# Editing a nanobody against a YdhG-like protein

The target was a YdhG-like domain-containing protein from Actinomycetes: MAEKPPDSVDEYLAAFPAEERAVLEEIRQTIRRAAPTAVESISYGMPTFSVQGHSLLYFAGWKHHVAVYAIPTMSPALEKELVNFRKAKDTLNFPLTRPMPYDLIDRLTRAVIDLRGSTQR

The starting binder was a nanobody, numbered here sequentially along its chain: EVQLVESGGGLVQAGGSLRLFCAASGFNVSDYIMAWLRQAPGKRREWVADIIPMGFTDYADSVKDRFTISRDNAKNTVSLQMNSLKPEDTAIYFCARDKRPWFGIYDHEDDDDWYWGQGTQVTVSS

Here is the predicted structure of the unmutated complex.
């Protein structure tokens, strides 16, 4: 049994069965493409993406879903697409038992960046 | 020693509200995933809600928009505000803290992944 958190996202993902690991890896890459300046790390045992030292989002694998945290209320149009995934004020759950909506995750990630005021600074 | 003591259970009419409390000792509630689970008679224990160290929350579909998990770091407690209660919410409610899910799939319902309290009974009359 591991007694310490993973040191990297690679180590975190390696603990998952192959099918789930592939889904989590594609989520990771989708976020990377949407947020090319983000730095990935581990916080509280979970994959974390940050921009300029501020957390952008976190994700974690659960038995039947992937939870994505730090996602505030989005635009009405985007929230309409998120209605079945939104489980709490700042939390989305994406079922692992259904096709993962990578395009939605990409657009969501870009929208979160815009909300945080990704200005020309 | 890790200890979790639930309180606040009782009998309430359908449509009513109840607030459960979990007093934790031996650790800081802000450092771990804290959860509420419940077990109805003759059923398996099911996950209700959790709060992660960063403070973000998550809920089962059956309780979403009716229940609110929160924590008080100064008192080292976790609470569950339960509104619009239904007879289906009748169960023993358990406070839980994660043990060590650093790799592998987090599983809310695996007894080996969590420390549990003794539970508090909630009964919702129709």
């Amino acid at each position: 049994m591991a007694e310490k958190p993973p040191d990297s996202v690679d180590e975190y993902l390696a603990a998952f069965p192959a099918e789930e690991r592939a889904v989590l890896e594609e989520i990771r890459q989708t976020i990377r493409r949407a947020a090319p300046t983000a730095v990935e790390s581990i916080s509280y045992g979970m994959p974390t993406f940050s921009v300029q030292g501020h957390s952008l989002l976190y994700f974690a694998g659960w038995k039947h879903h992937v939870a994505v945290y730090a996602i505030p209320t989005m635009s009405p149009a985007l929230e309409k697409e998120l209605v079945n995934f939104r489980k709490a004020k700042d939390t989305l759950n994406f079922p692992l038992t259904r096709p993962m909506p990578y395009d939605l995750i990409d657009r969501l990630t870009r929208a979160v960046i815009d909300l945080r005021g990704s200005t020309q600074r | 020693e890790v200890q979790l003591v639930e309180s606040g259970g009782g009998l309430v009419q359908a449509g009513g509200s109840l607030r459960l409390f979990c007093a934790a000792s031996g650790f800081n509630v802000s450092d771990y995933i804290m959860a509420w689970l419940r077990q109805a008679p003759g059923k398996r224990r099911e996950w209700v809600a959790d709060i992660i160290p960063m403070g973000f929350t998550d809920y089962a579909d059956s309780v979403k928009d009716r229940f609110t998990i929160s924590r008080d770091n100064a008192k080292n407690t976790v609470s569950l505000q339960m509104n619009s209660l239904k007879p289906e919410d009748t169960a023993i409610y358990f406070c839980a803290r994660d043990k060590r899910p650093w790799f592998g799939i987090y599983d809310h319902e695996d007894d080996d992944d969590w420390y549990w309290g003794q539970g508090t009974q909630v009964t919702v009359s129709s």

All structures and outcomes below were predicted by computation, and none was measured.

The binder sat mainly on two loops. In CDR2, I52, P53, M54 and F56 covered a hydrophobic patch formed by target Y44, M46, Y58 and Y69. CDR3 stretched from target K4, P5 and P6 across to W62 and K63, while framework D61 formed a salt bridge with target K87. Each trial edited the running best, initially this design.

## The hydrophobic patch and its rim

Trial 1 changed F to I at position 56, G to R at position 104 and D to L at position 107. F56 had rested against target Y58, Y69, A70 and D90, G104 had grazed target A15 and F16, and D107 had formed a salt bridge with target K63. My read of the prediction was a large loss in affinity.

The binder shifted, I56 kept only target Y69, and the salt bridge vanished. Losing both a broad ring and a charge pair plausibly loosened the fit.

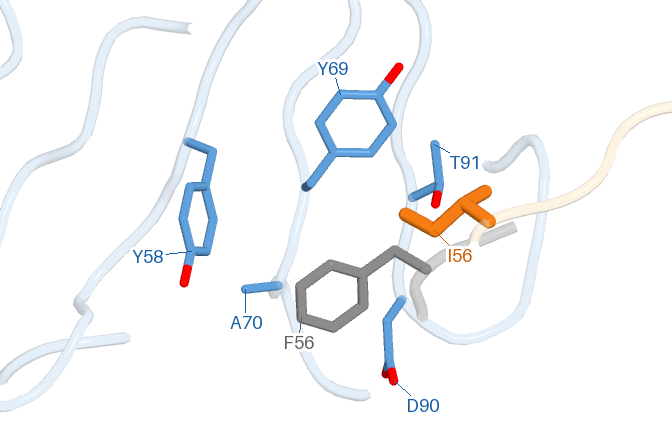
F to I at position 56, with the old side chain gray, the new one orange, and target Y58, Y69, A70, D90 and T91 blue. Here and below, any dashes link polar atoms that lie close in one sampled model; the discussion ignores those that don't recur across predictions.

Trial 2 changed P to M at position 53 and D to W at position 58. P53 had touched target Y44, while D58 had touched target T91 and hydrogen-bonded to N93. Judged against the running best, the pair conferred greatly diminished predicted binding. No reliable placement emerged, so contacts could not explain the loss.

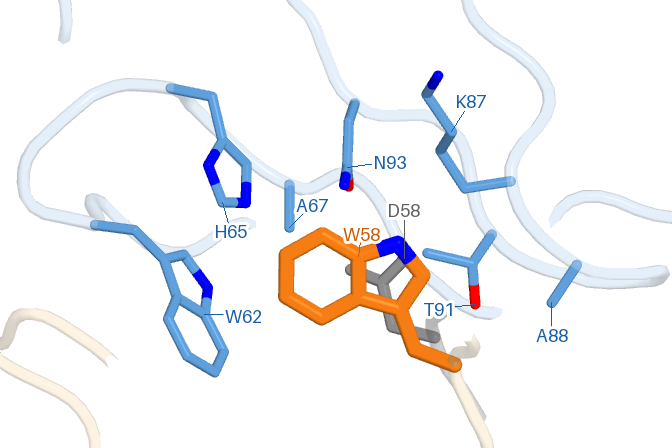
D to W at position 58, near target K87, T91 and N93.

## CDR3 beside target F16 and P17

Trial 3 changed D to V at position 58, the partner of target N93, and I to Y at position 105, which had touched target F16, P17, W62 and K63. Following these edits, the binder was expected to bind about as tightly as the running best, which stayed in place.

Y105 reached target E20 and made a backbone hydrogen bond with target G61, but valine lost the bond to N93. Gains and losses may have cancelled.

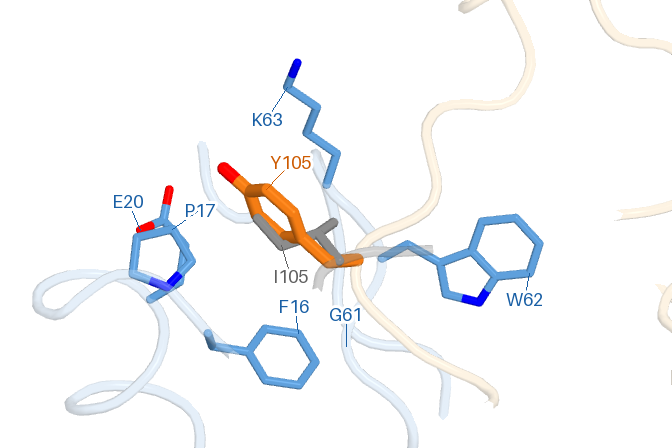
I to Y at position 105, near target F16, P17, E20 and K63.

Trial 4 changed F to P at position 103, where the ring had leaned only on target A15, and again I to Y at position 105. Predicted affinity improved, and both edits were carried forward.

P103 nestled against target M46, A60 and W62, and its backbone hydrogen-bonded to target Y12. Y105 lay against target F16, P17, E20 and K63, although binder D107 lost its salt bridge. Proline restricts the backbone and may have held the loop in a better shape, but it was never tested alone.

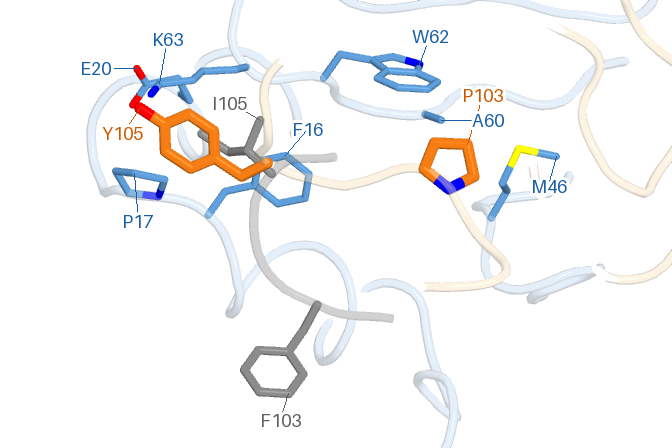
I to Y at position 105 and F to P at position 103, near target F16, P17, M46, A60 and W62.

## Position 56 and the CDR3 side chains

Trial 5 changed I to Y at position 52, F to M at position 56 and H to F at position 108. I52 had touched target M46 and Y69, F56 had covered target Y58 and Y69, and H108 had met target W62. The variant showed far poorer predicted binding.

Its position on the target was uncertain. Tyrosine may have crowded the patch while methionine gave up a flat packing surface.

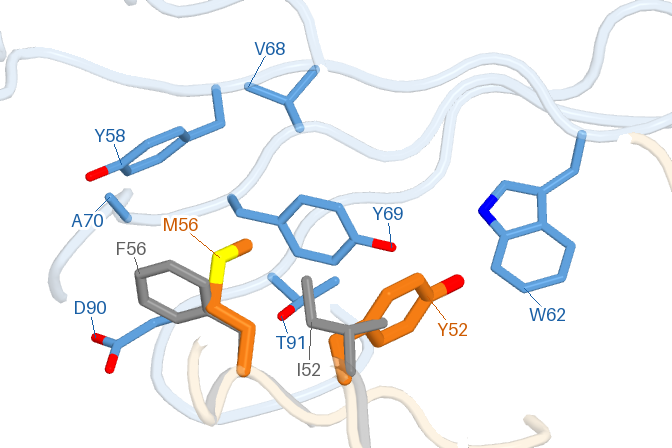
F to M at position 56 and I to Y at position 52, laid onto the earlier pose near target Y58, Y69 and A70.

Trial 6 changed F to R at position 56, on that same patch, and Y to F at position 105, whose contacts had included target E20. When these edits were modeled, the complex was strongly destabilized.

No dependable arrangement was found. Putting a charge among hydrophobic residues seemed a likelier cause than removing a hydroxyl, though the two were not separated.

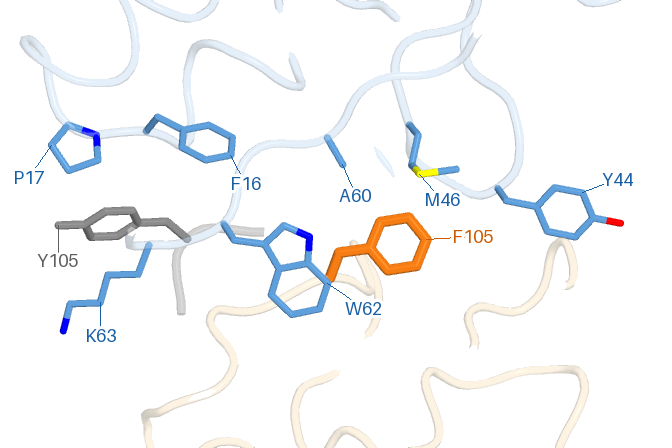
Y to F at position 105, laid onto the earlier pose near target F16, P17, W62 and K63.

## Contacts at target G61 and A88

Trial 7 changed Y to E at position 59 and G to W at position 104. In the running best, Y59 lay on target A88 and G104 shared a backbone hydrogen bond with target G61. I read the prediction as a large drop in affinity.

E59 only brushed the target. W104 reached target M46 and A60, but the backbone bond disappeared and binder P103 lost target A60 and W62. The bulky ring apparently competed with its neighbor for space.

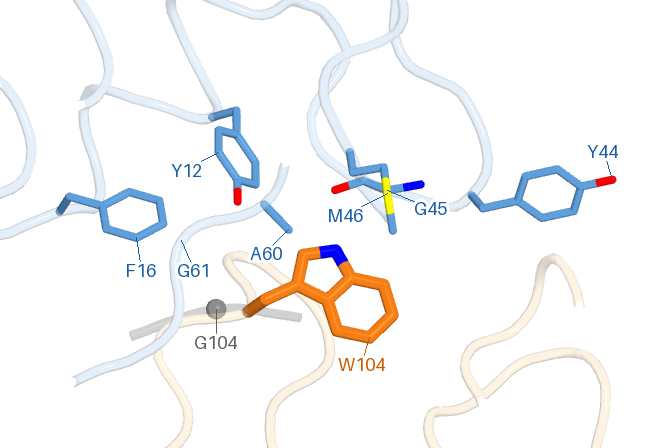
G to W at position 104, near target M46, A60 and G61.

Trial 8 revisited those contacts with Y to E at position 59 and G to F at position 104. Against the running best, these edits conferred much weaker computed binding.

Both new residues merely skimmed the target, the bond to target G61 was again absent, and CDR2 lost some packing. The loop may have needed glycine's small size, although the shared glutamate could also account for both results.

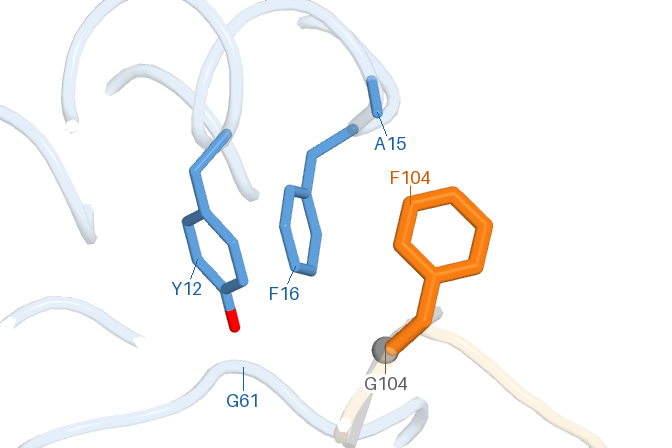
G to F at position 104, near target Y12, A15, F16 and G61.

## Around target M46 and W62

Trial 9 changed I to L at position 52 and Y to M at position 106. I52 had sat on target M46 and Y69, while Y106 had touched target W62 and shared a backbone hydrogen bond with K63. With these edits, the binder was predicted to bind more tightly and became the running best.

Both replacements kept the same partners, and binder P53 lost its packing against target Y44. The contacts did not explain the gain, which may have reflected a subtly better fit.

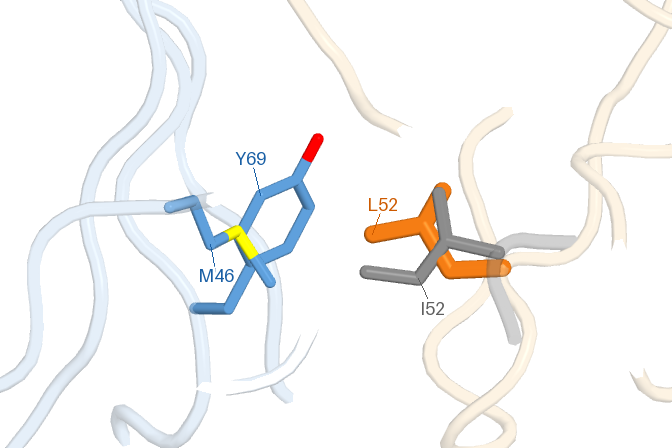
I to L at position 52, beside target M46 and Y69.

Trial 10 changed Y to M at position 59 and H to Y at position 108, which had touched target A88 and W62, respectively. Predicted affinity was compromised.

M59 moved to target K87, and Y108 stayed on W62. Binder D107 traded a hydrogen bond with target H64 for a salt bridge with K63. These exchanges offered no clear cause.

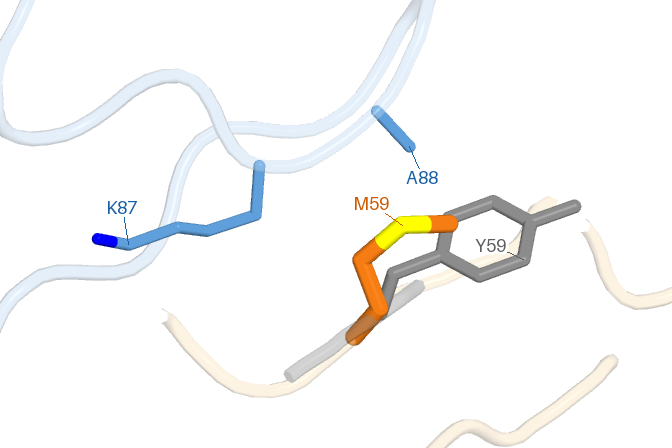
Y to M at position 59, beside target K87 and A88.

Trial 11 changed M to W at position 54 and W to M at position 114. M54 had contacted target Y44 and M46, and W114 had grazed target W62. This variant showed much poorer binding in the model.

W54 kept the same partners, M114 made no lasting contact, and binder F56 exchanged target D90 for M46. Extra bulk may have strained CDR2, or W114 may have been supporting CDR3.

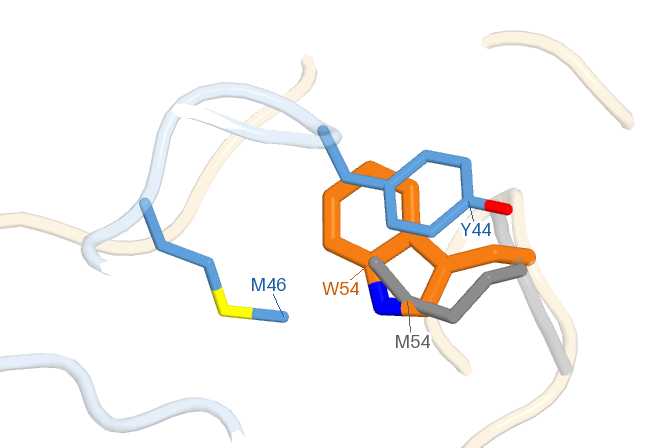
M to W at position 54, beside target Y44 and M46.

## Target Y44 and the N-terminal segment

Trial 12 changed M to P at position 54, W to Y at position 102 and H to R at position 108. M54 had touched target Y44 and M46, W102 had spanned target E3 through P6 and G45, and H108 had met target W62. The modeled complex was about as stable as before, and the edits were not kept.

Y102 hydrogen-bonded to the backbone of target K4 but no longer covered E3. P54 retained target Y44 and R108 retained W62, while binder P103 lost its bond to target Y12. The trade appeared roughly even.

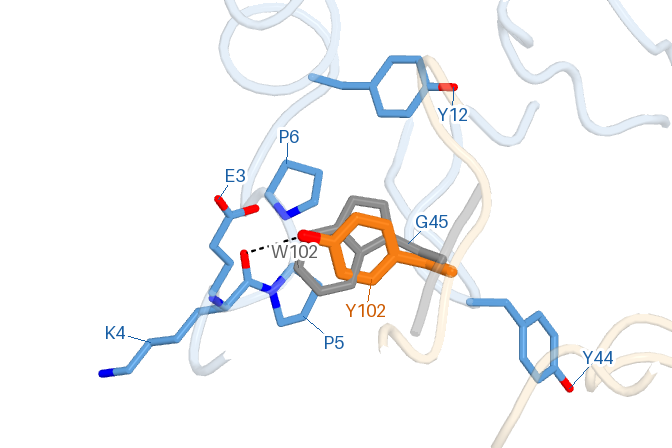
W to Y at position 102, near target E3, K4, P5, P6 and G45.

Trial 13 repeated M to P at position 54 and H to R at position 108, adding W to Y at position 114, on the fringe of target W62. My read of this prediction was a gain in affinity, and all three edits were carried forward.

P54 touched target Y44, R108 lay on target W62, and Y114 had no consistent contact. The backbone of binder Y59 gained a hydrogen bond to target K87. Proline can stiffen a loop and arginine can stack on tryptophan, but both were present in trial 12. The difference could have come from keeping W102, introducing Y114, or both.

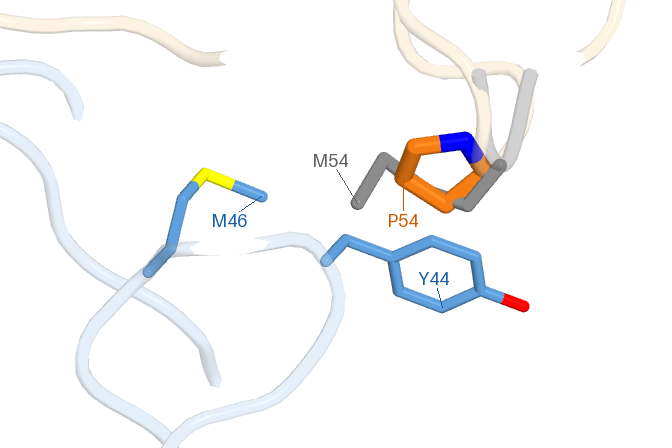
M to P at position 54, beside target Y44 and M46.

Trial 14 changed W to E at position 102, which had covered the target's N-terminal segment, and R to Q at position 108, which had rested on target W62. Relative to the running best, the pair sharply diminished predicted binding.

Q108 stayed on target W62, but E102 packed only against target G45 and sat close to the negatively charged E3. Lost surface and charge repulsion probably both contributed.

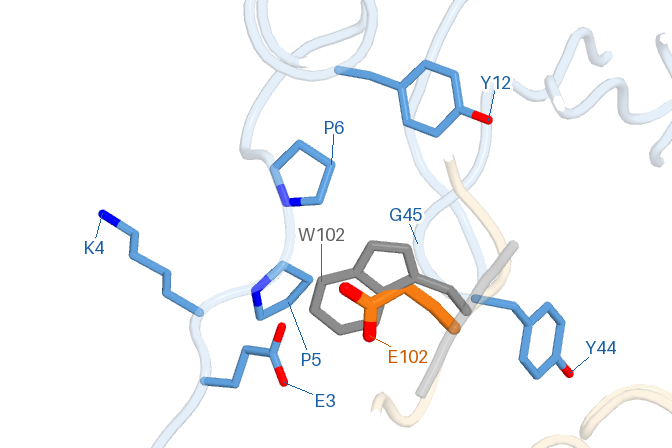
W to E at position 102, near target E3, K4, P5, P6 and G45.

## Around target Y69, T91 and K63

Trial 15 changed L to Y at position 52, F to V at position 56 and M to F at position 106. L52 and F56 had shared target Y69, and M106 had engaged target W62 and K63. After these edits, the binder was expected to bind far less tightly.

It could not be placed reliably. As in trial 5, enlarging position 52 while removing the ring at 56 may have spoiled the fit.

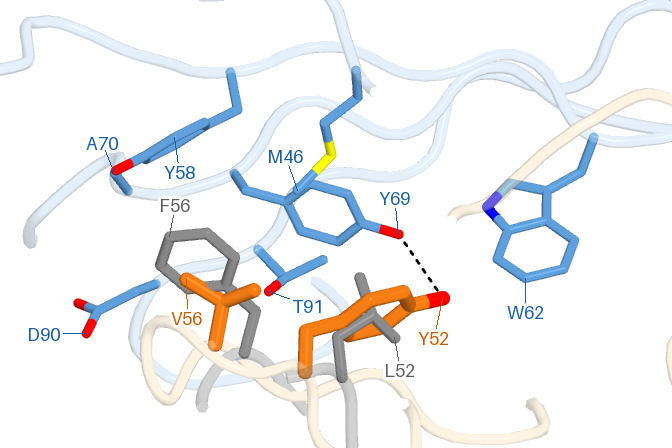
F to V at position 56 and L to Y at position 52, laid onto the earlier pose near target M46, Y58 and Y69.

Trial 16 changed T to M at position 57 and M to W at position 106, whose backbones had hydrogen-bonded to target T91 and K63, respectively. Predicted affinity was essentially unaltered, and the running best stood.

Both bonds survived, and W106 still met target W62. These positions probably tolerated the edits because their hydrogen bonds did not use the binder's side chains.

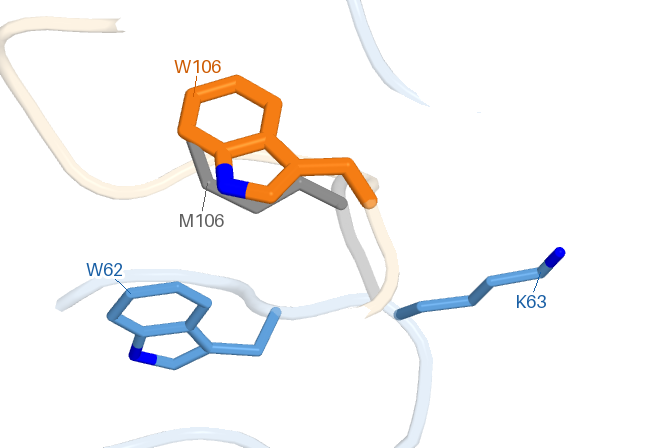
M to W at position 106, beside target W62 and K63.

## The whole interface

The overall best came from trial 13 and was predicted to bind far better than the start. It carried L52, P54, P103, Y105, M106, R108 and Y114: EVQLVESGGGLVQAGGSLRLFCAASGFNVSDYIMAWLRQAPGKRREWVADILPPGFTDYADSVKDRFTISRDNAKNTVSLQMNSLKPEDTAIYFCARDKRPWPGYMDREDDDDYYWGQGTQVTVSS

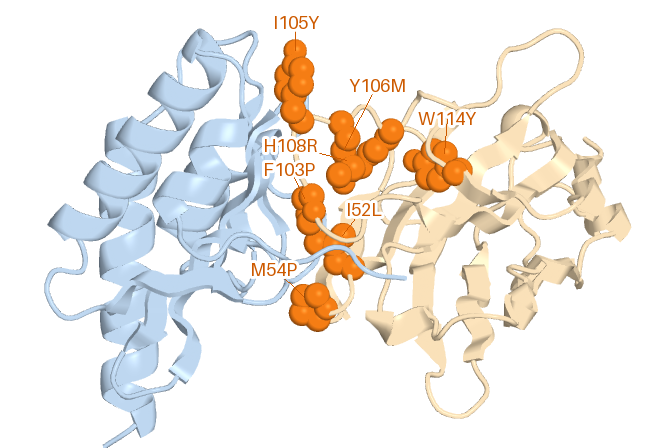
The final complex, with the target pale blue, the binder pale orange and side chains that differ from the start as orange spheres.

In CDR2, the predictions favored leucine at 52, prolines at 53 and 54, and phenylalanine at 56 over target Y44, M46, Y58 and Y69. At the rim, the best design kept binder D58 on target N93, with binder Y59 and D61 on target K87.

In CDR3, they favored a broad aromatic ring at 102, a compact proline and glycine at 103 and 104, and tyrosine at 105. Methionine at 106 and arginine at 108 suited target W62, with some latitude at 106.

They disfavored designs that lost the ring at 56, replaced tyrosine at 59, placed large aromatics at 52, 54, 58 or 104, or brought a negative charge near target E3. Because edits always came in groups, these preferences were firmer for combinations than for any single residue.